Side chain by side chain: a minibinder for a GIY-YIG protein

The target is a GIY-YIG domain-containing protein from Alphaproteobacteria: MVSKSERKAAVAAWQEVPKAAGVYALRCAASGEVWVGSAPDLATIENRVLFTLRQGGNPHRSLQAAWDAHGADGVVFERLEELDPETPGVARARALKDMAARWRERLSAVAI

The starting design is a helical minibinder of 92 residues: HLSEEELAKILGRFLIYVLYVQDYLENKEPEERSPEEKRLLESIEEHFGKGNGYLEYAKMSLEEQAKIRDEFLSDEKNRELFERIVEKIKSQ

Here is the predicted structure of the unmutated complex.
Amino acid sequence: MVSKSERKAAVAAWQEVPKAAGVYALRCAASGEVWVGSAPDLATIENRVLFTLRQGGNPHRSLQAAWDAHGADGVVFERLEELDPETPGVARARALKDMAARWRERLSAVAI
Amino acid sequence: HLSEEELAKILGRFLIYVLYVQDYLENKEPEERSPEEKRLLESIEEHFGKGNGYLEYAKMSLEEQAKIRDEFLSDEKNRELFERIVEKIKSQ
Repeated sequence: MVSKSERKAAVAAWQEVPKAAGVYALRCAASGEVWVGSAPDLATIENRVLFTLRQGGNPHRSLQAAWDAHGADGVVFERLEELDPETPGVARARALKDMAARWRERLSAVAI
Repeated sequence: HLSEEELAKILGRFLIYVLYVQDYLENKEPEERSPEEKRLLESIEEHFGKGNGYLEYAKMSLEEQAKIRDEFLSDEKNRELFERIVEKIKSQ
């Protein structure tokens, strides 16, 4: 049985890897639908989004429906833009929000 | 007496909401998180890990996963806030 302390130690080791914040899209080529979100760690959000789609429980109903119809080959994750790593920490969430809004407008995307 | 299949579905669905609440809280600026939200995020990190730590949780036996879920939900204030955020996410 894995203890709480052992789980924390394993997670801490993974957290030493540098993170890329930014804006991402999921695209369904068959329908032309695009979904755009942002995250403080693009690698983490990619894994989380794909995990939830595979489980069938992603809360964005149109995205889940596209995944159900077309699968992993038909709905593709893409990084759109990385946040400048020198962005001050107090400004990062605002900058990500503004960046995502610009991409959503540009691509006529659904917000996620 | 839940079957293994039923338990796996319940735990899988639960983990999905943990990940969405974690994402919601992580996307806030630290100063925008309430004390209650900070405490909830810390509890999520403790039980399910930061970043990709949820993958290690998901590899555990269903029994171990259920024990960790129950430990996480045993804090009444955290459970109530978690549920409110889940409803917010579902309502868009």

The site centres on a stretch of the target that runs from a strand at S38, through a helix bearing I45, N47, R48, F51, T52 and Q55, into a loop from G57 to H60. A helix near the target's N-terminus adds R7, K8, V11, W14 and Q15. Every structure and binding outcome here is computed, and none is measured.

Each trial makes one or more mutations in the binder and compares the result with the parent sequence, meaning the best design so far.

In trial 1, the I16R variant is predicted to be a worse binder than the parent sequence. A branched hydrocarbon in the binder's first helix becomes long and positively charged. Neither design can be placed reliably on the target, so contacts cannot explain the loss.

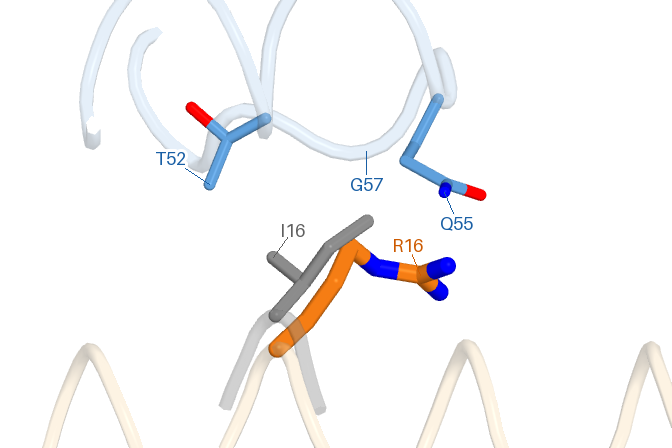
I16R near target T52, Q55 and G57, with the old side chain gray, the new one orange and target residues blue. These views use one predicted model apiece and draw its polar contacts as dashes; the text follows the consensus of the predictions, so the two can differ.

Trial 2 makes H47E, and the modelled interface is plausibly as stable as before. The binder's second helix gains a negative charge, but how it meets the target remains uncertain.

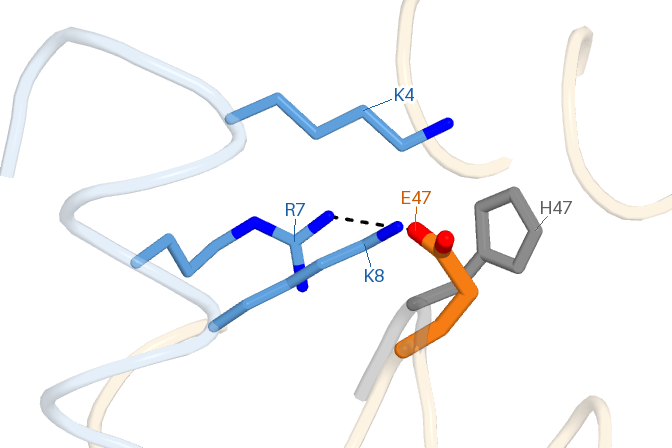
H47E with target K4, R7 and K8.

Given I16N/H47Y/K50T in trial 3, binding is expected to diminish. The binder gains a polar amide in the first helix and a larger ring in the second, and loses a charge from the following loop. With no dependable placement, no single mutation can be blamed.

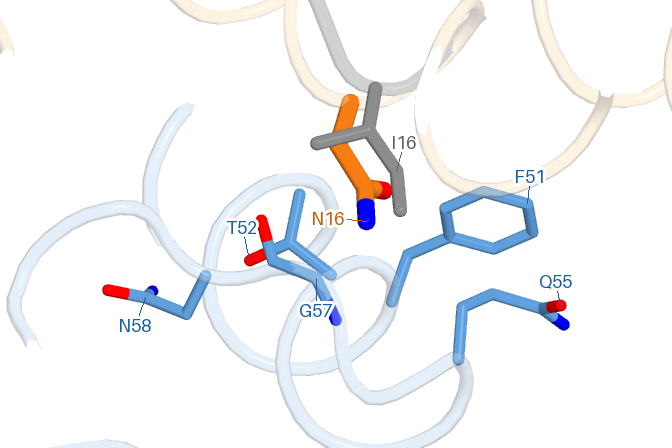
I16N with target F51, T52, Q55, G57 and N58.

Trial 4, Q22Y/G51T/M60Q, is computed to be a probable impairment. It adds an aromatic ring to the first helix and replaces a flexible glycine and a methionine in the loops. The binding geometry is still unresolved, and so is the cause.

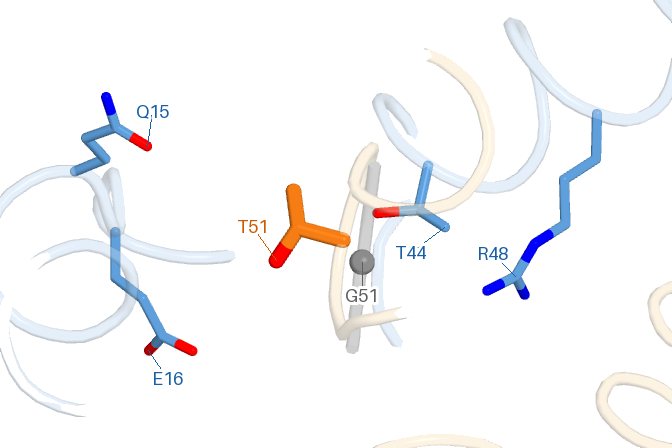
G51T with target Q15, E16, T44 and R48.

With G49M in place in trial 5, predicted binding falls. The loop after the second helix may need glycine's backbone freedom, though there are no trustworthy contacts to support that idea.

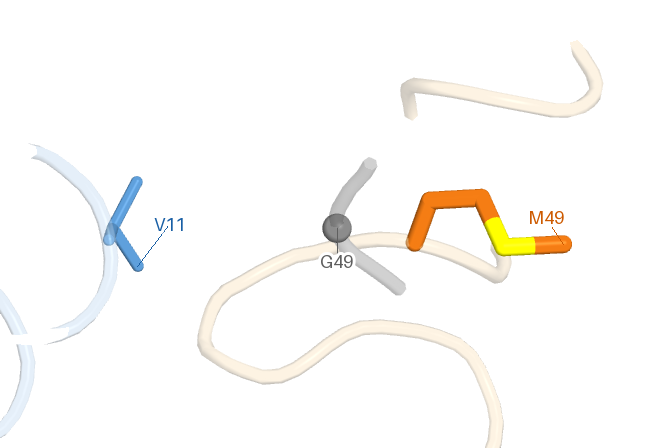
G49M with target V11.

Grafting M60G onto the parent sequence in trial 6 leaves its predicted grip about the same. This variant can be placed on the target, but the new loop glycine makes no consistent contact. The starting design remains the parent.

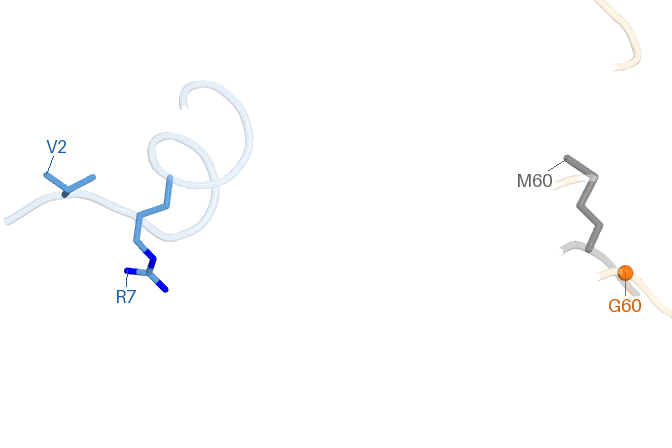
M60G with target V2 and R7.

In trial 7, the D23T variant is predicted to bind better than the parent sequence. Where the parent has no settled placement, this first-helix threonine rests against target I45 and hydrogen bonds to target R48. Threonine offers both a methyl group and a hydroxyl, which probably suits this mixed surface better than a carboxylate that is costly to take out of water. D23T carries forward.

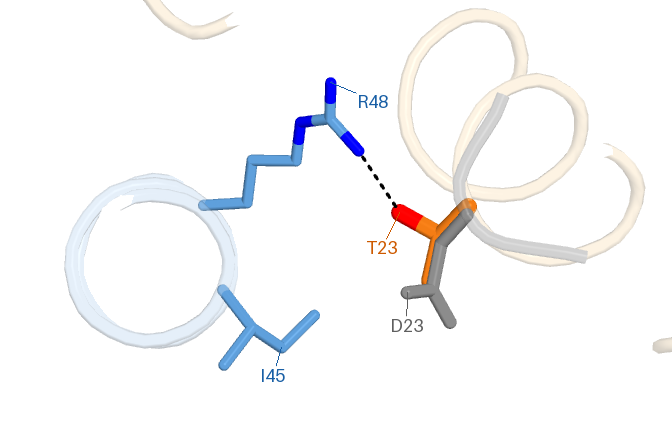
D23T with target I45 and R48.

After Y20W in trial 8, the modelled interface is plausibly far more stable. The old tyrosine, also in the first helix, lies against target T52, N58 and P59 and hydrogen bonds to N58. Tryptophan keeps the P59 contact and bonds to the backbone of target G57, while binder I16 gains contact with target F51. The indole can present a broad face to proline while donating a hydrogen bond from its NH, which may seat the whole helix better. Y20W joins the parent sequence.

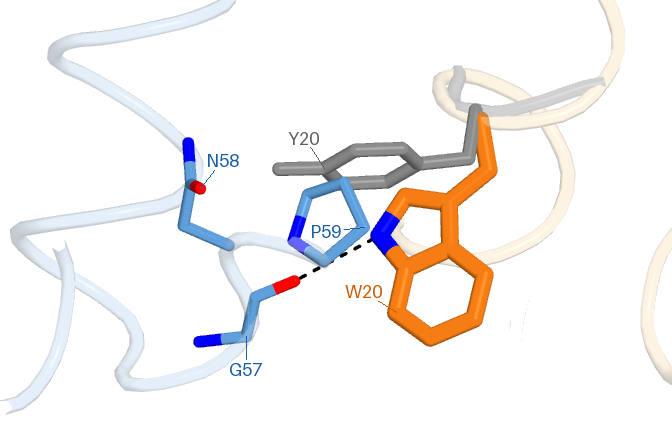
Y20W with target G57, N58 and P59, the old binder overlaid on the new pose.

Given T23W in trial 9, binding is expected to drop sharply. Tryptophan reaches target I45, P59 and H60 but gives up threonine's hydrogen bond to target R48. Touching more residues need not help: the lost bond, crowding by the large ring, or both may outweigh the added surface.

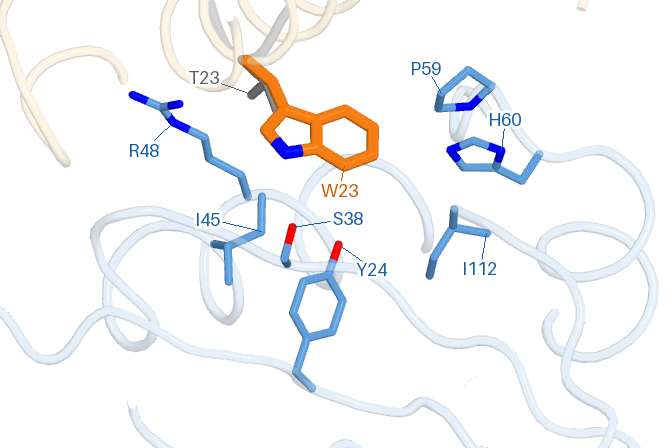
T23W with target residues including I45, R48, P59 and H60.

Trial 10, Y54F, is predicted to be a wash. In the binder's third helix, tyrosine hydrogen bonds to the backbone of target N47 and leans on target R48 and F51. Phenylalanine touches the same residues without that bond. Binder G51 also loses its backbone bond to target R48, and binder L55 its contact with target F51, all at little apparent cost. The parent keeps tyrosine.

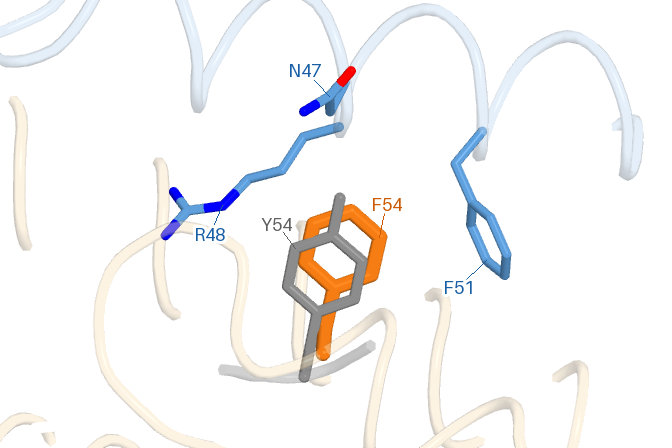
Y54F with target N47, R48 and F51.

With K50Y in trial 11, computed binding stays level. The loop lysine has no lasting contact, whereas tyrosine meets target W14, and binder W20 settles against target G57. Those gains may be offset by losses, since binder G51 and L55 again let go of target R48 and F51. The mutation is not kept.

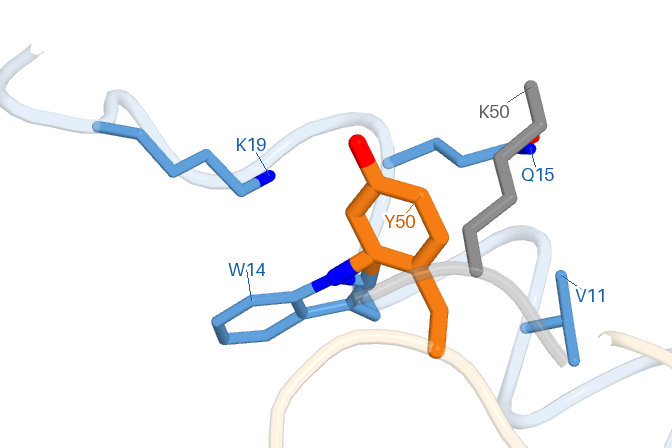
K50Y with target V11, W14, Q15 and K19.

Adding Y54T in trial 12 leaves the predicted grip essentially unchanged. Threonine gives up the ring's contacts with target N47, R48 and F51. Meanwhile binder L19, L55 and I89 pick up target T52, N47 and P59 respectively, which may compensate. Even a well-connected aromatic residue can be replaceable, although the parent stays as it is.

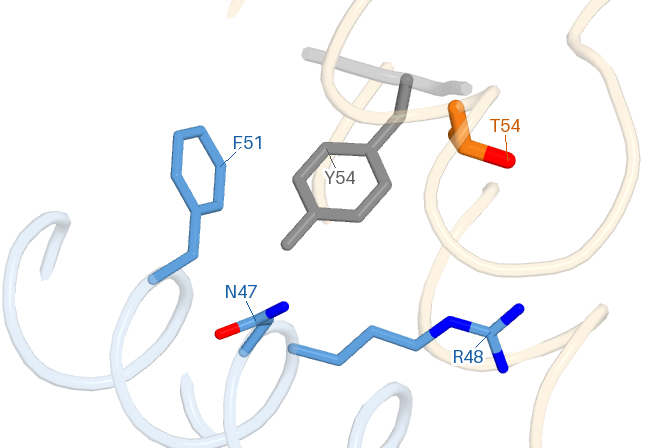
Y54T with target N47, R48 and F51.

In trial 13, the N27E/E64R/I68V variant is predicted to bind about as well as the parent sequence. Binder N27, in the first helix, hydrogen bonds to the backbone of target S38, while glutamate only grazes target S38 and I45. The two fourth-helix positions stay out of contact before and after. The S38 bond seems dispensable in this combination, and none of the mutations is retained.

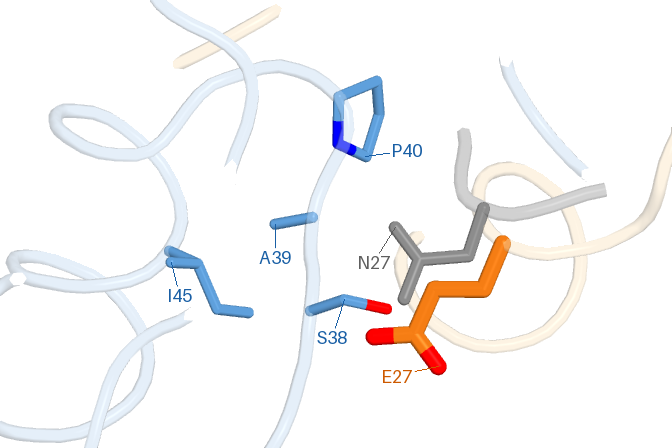
N27E with target S38, A39, P40 and I45.

After I16L/T23D/E31D in trial 14, the modelled interface is plausibly less stable. Leucine keeps isoleucine's contacts with target T52, Q55 and G57 but misses F51. Aspartate at 23 only brushes target I45 and R48, losing the hydrogen bond despite a charge that should attract arginine. In a binder loop, E31D removes a faint contact with target V90. Trial 7 makes position 23 a likely contributor, but the effects are not separated here.

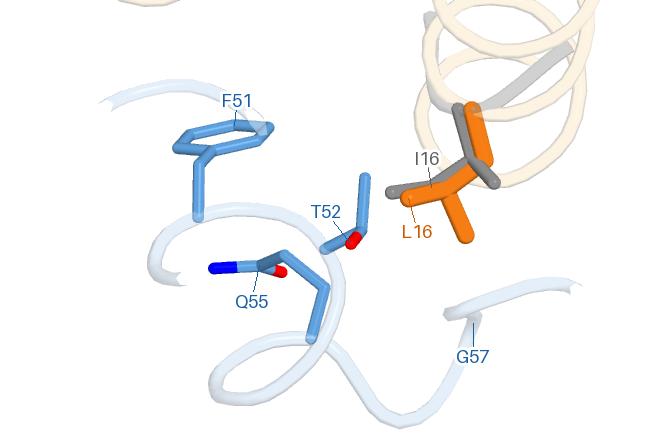
I16L with target F51, T52, Q55 and G57.

Given L19F in trial 15, much weaker binding is expected. Both side chains sit against target R48 and F51 from the first helix, so the differences lie elsewhere. Binder T23 and I89 gain target I45 and P59, but binder I16 leaves target T52, G51 loses its bond to target R48, and N52 no longer nestles against target N47. The larger, rigid ring probably shifts the binder out of a close fit.

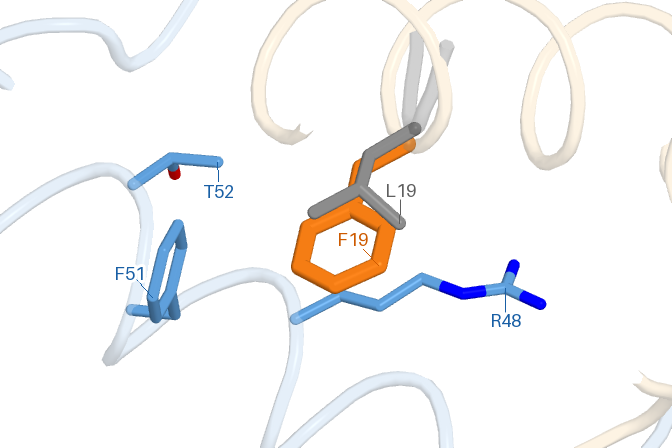
L19F with target R48, F51 and T52.

Trial 16, N52S, is computed to be roughly neutral. Serine preserves this loop position's hydrogen bond to target N47 but loses asparagine's wider contact with it, and binder L55 slips off target F51. A small polar group seems sufficient, though the parent keeps asparagine.

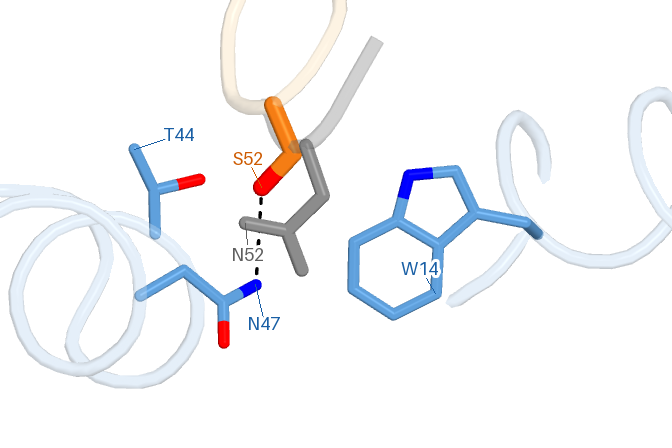
N52S with target W14, T44 and N47.

With T23F/H47W/K50L in trial 17, predicted binding falls steeply. Binder positions 47 and 50, previously unengaged, now reach the target, tryptophan at R7 and leucine at W14 and Q15. Binder E45 also meets target V11. Phenylalanine at 23, however, trades the hydrogen bond to target R48 for contact with target I45. The resemblance to T23W suggests that this ring is the problem, without clearing the other mutations.

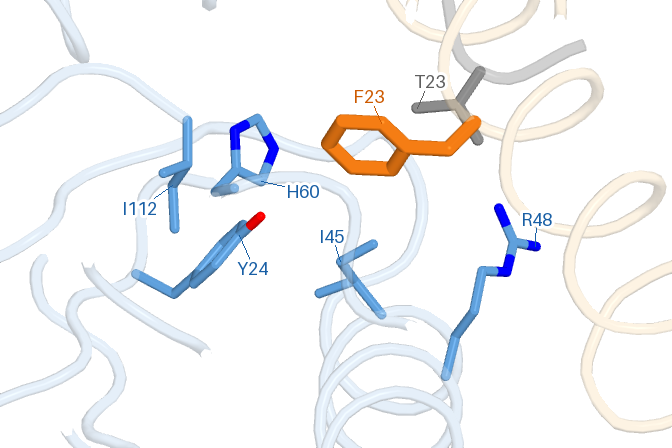
T23F with target residues including I45, R48 and H60.

Trial 18, E32F/K50P/N52D, is a probable improvement in predicted binding. All three positions lie in binder loops. Proline rests on target V11 and W14, where lysine made no stable contact. Aspartate keeps asparagine's bond and contact with target N47, and position 32 engages the target in neither form. Binder E45 and E46 also gain target V11 and K8. Proline may stiffen the loop against a nonpolar patch, but the credit belongs to the set, and all three carry forward.

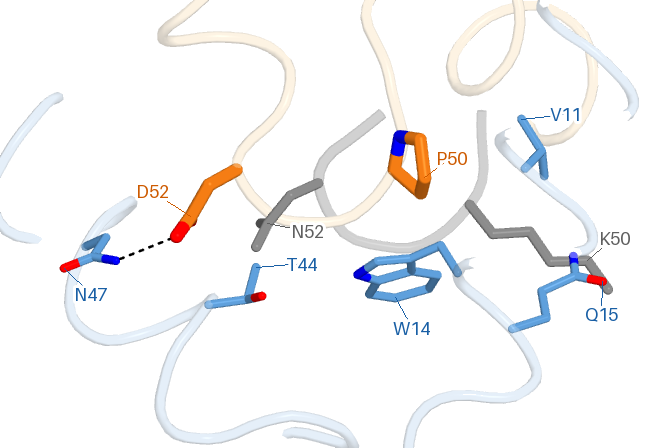
N52D and K50P with target V11, W14, Q15, T44 and N47.

Putting L55I into the new parent sequence in trial 19 leaves its expected grip about the same. Isoleucine, which branches closer to the backbone, loses this third-helix position's contact with target F51. As in trials 10, 11 and 16, that contact appears to matter little. Leucine stays.

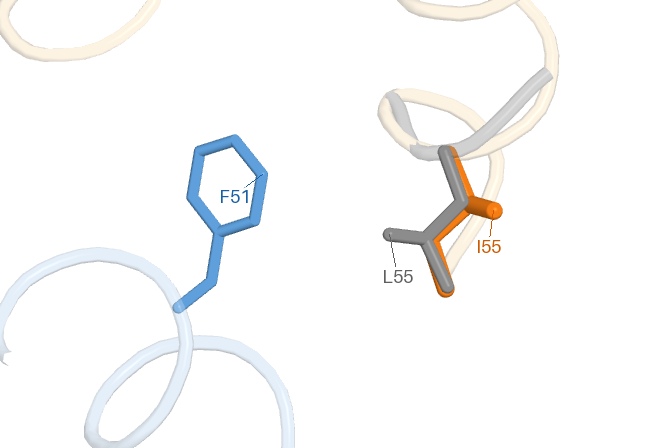
L55I with target F51.

The best design in the series carries Y20W/D23T/E32F/K50P/N52D and is predicted to bind far better than the start, with a confidently modelled interface. Its sequence is: HLSEEELAKILGRFLIYVLWVQTYLENKEPEFRSPEEKRLLESIEEHFGPGDGYLEYAKMSLEEQAKIRDEFLSDEKNRELFERIVEKIKSQ

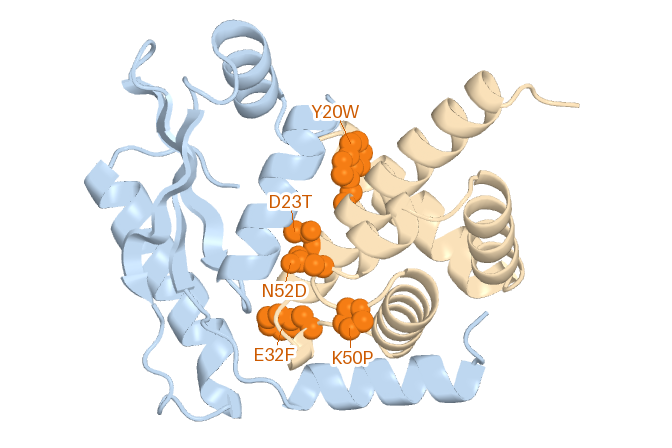
The final complex, with the target pale blue, the binder pale orange and side chains that differ from the start as orange spheres.

The predictions favor a binder whose first helix covers the target from R48 to P59. Binder L15, I16 and L19 gather around target F51, and an aliphatic side chain looks suitable at 19, where leucine does far better than phenylalanine. Every variant that replaces I16 fares worse, though only arginine is tested alone. Tryptophan is favored at 20, lying on target P59 and bonding to the G57 backbone. At 23, the preference is for small, neutral threonine, which hydrogen bonds to target R48 while binder E26 forms a salt bridge with the same arginine.

Beyond that helix, the favored design has a loop proline at 50 against target V11 and W14 and a small hydrogen-bonding residue at 52 facing target N47, although the gain there is seen only in combination. Binder positions 54 and 55 tolerate the substitutions tried. What the predictions argue against is aromatic bulk at 19 or 23, aspartate at 23, arginine at 16, and new contacts that come at the expense of the first helix's fit.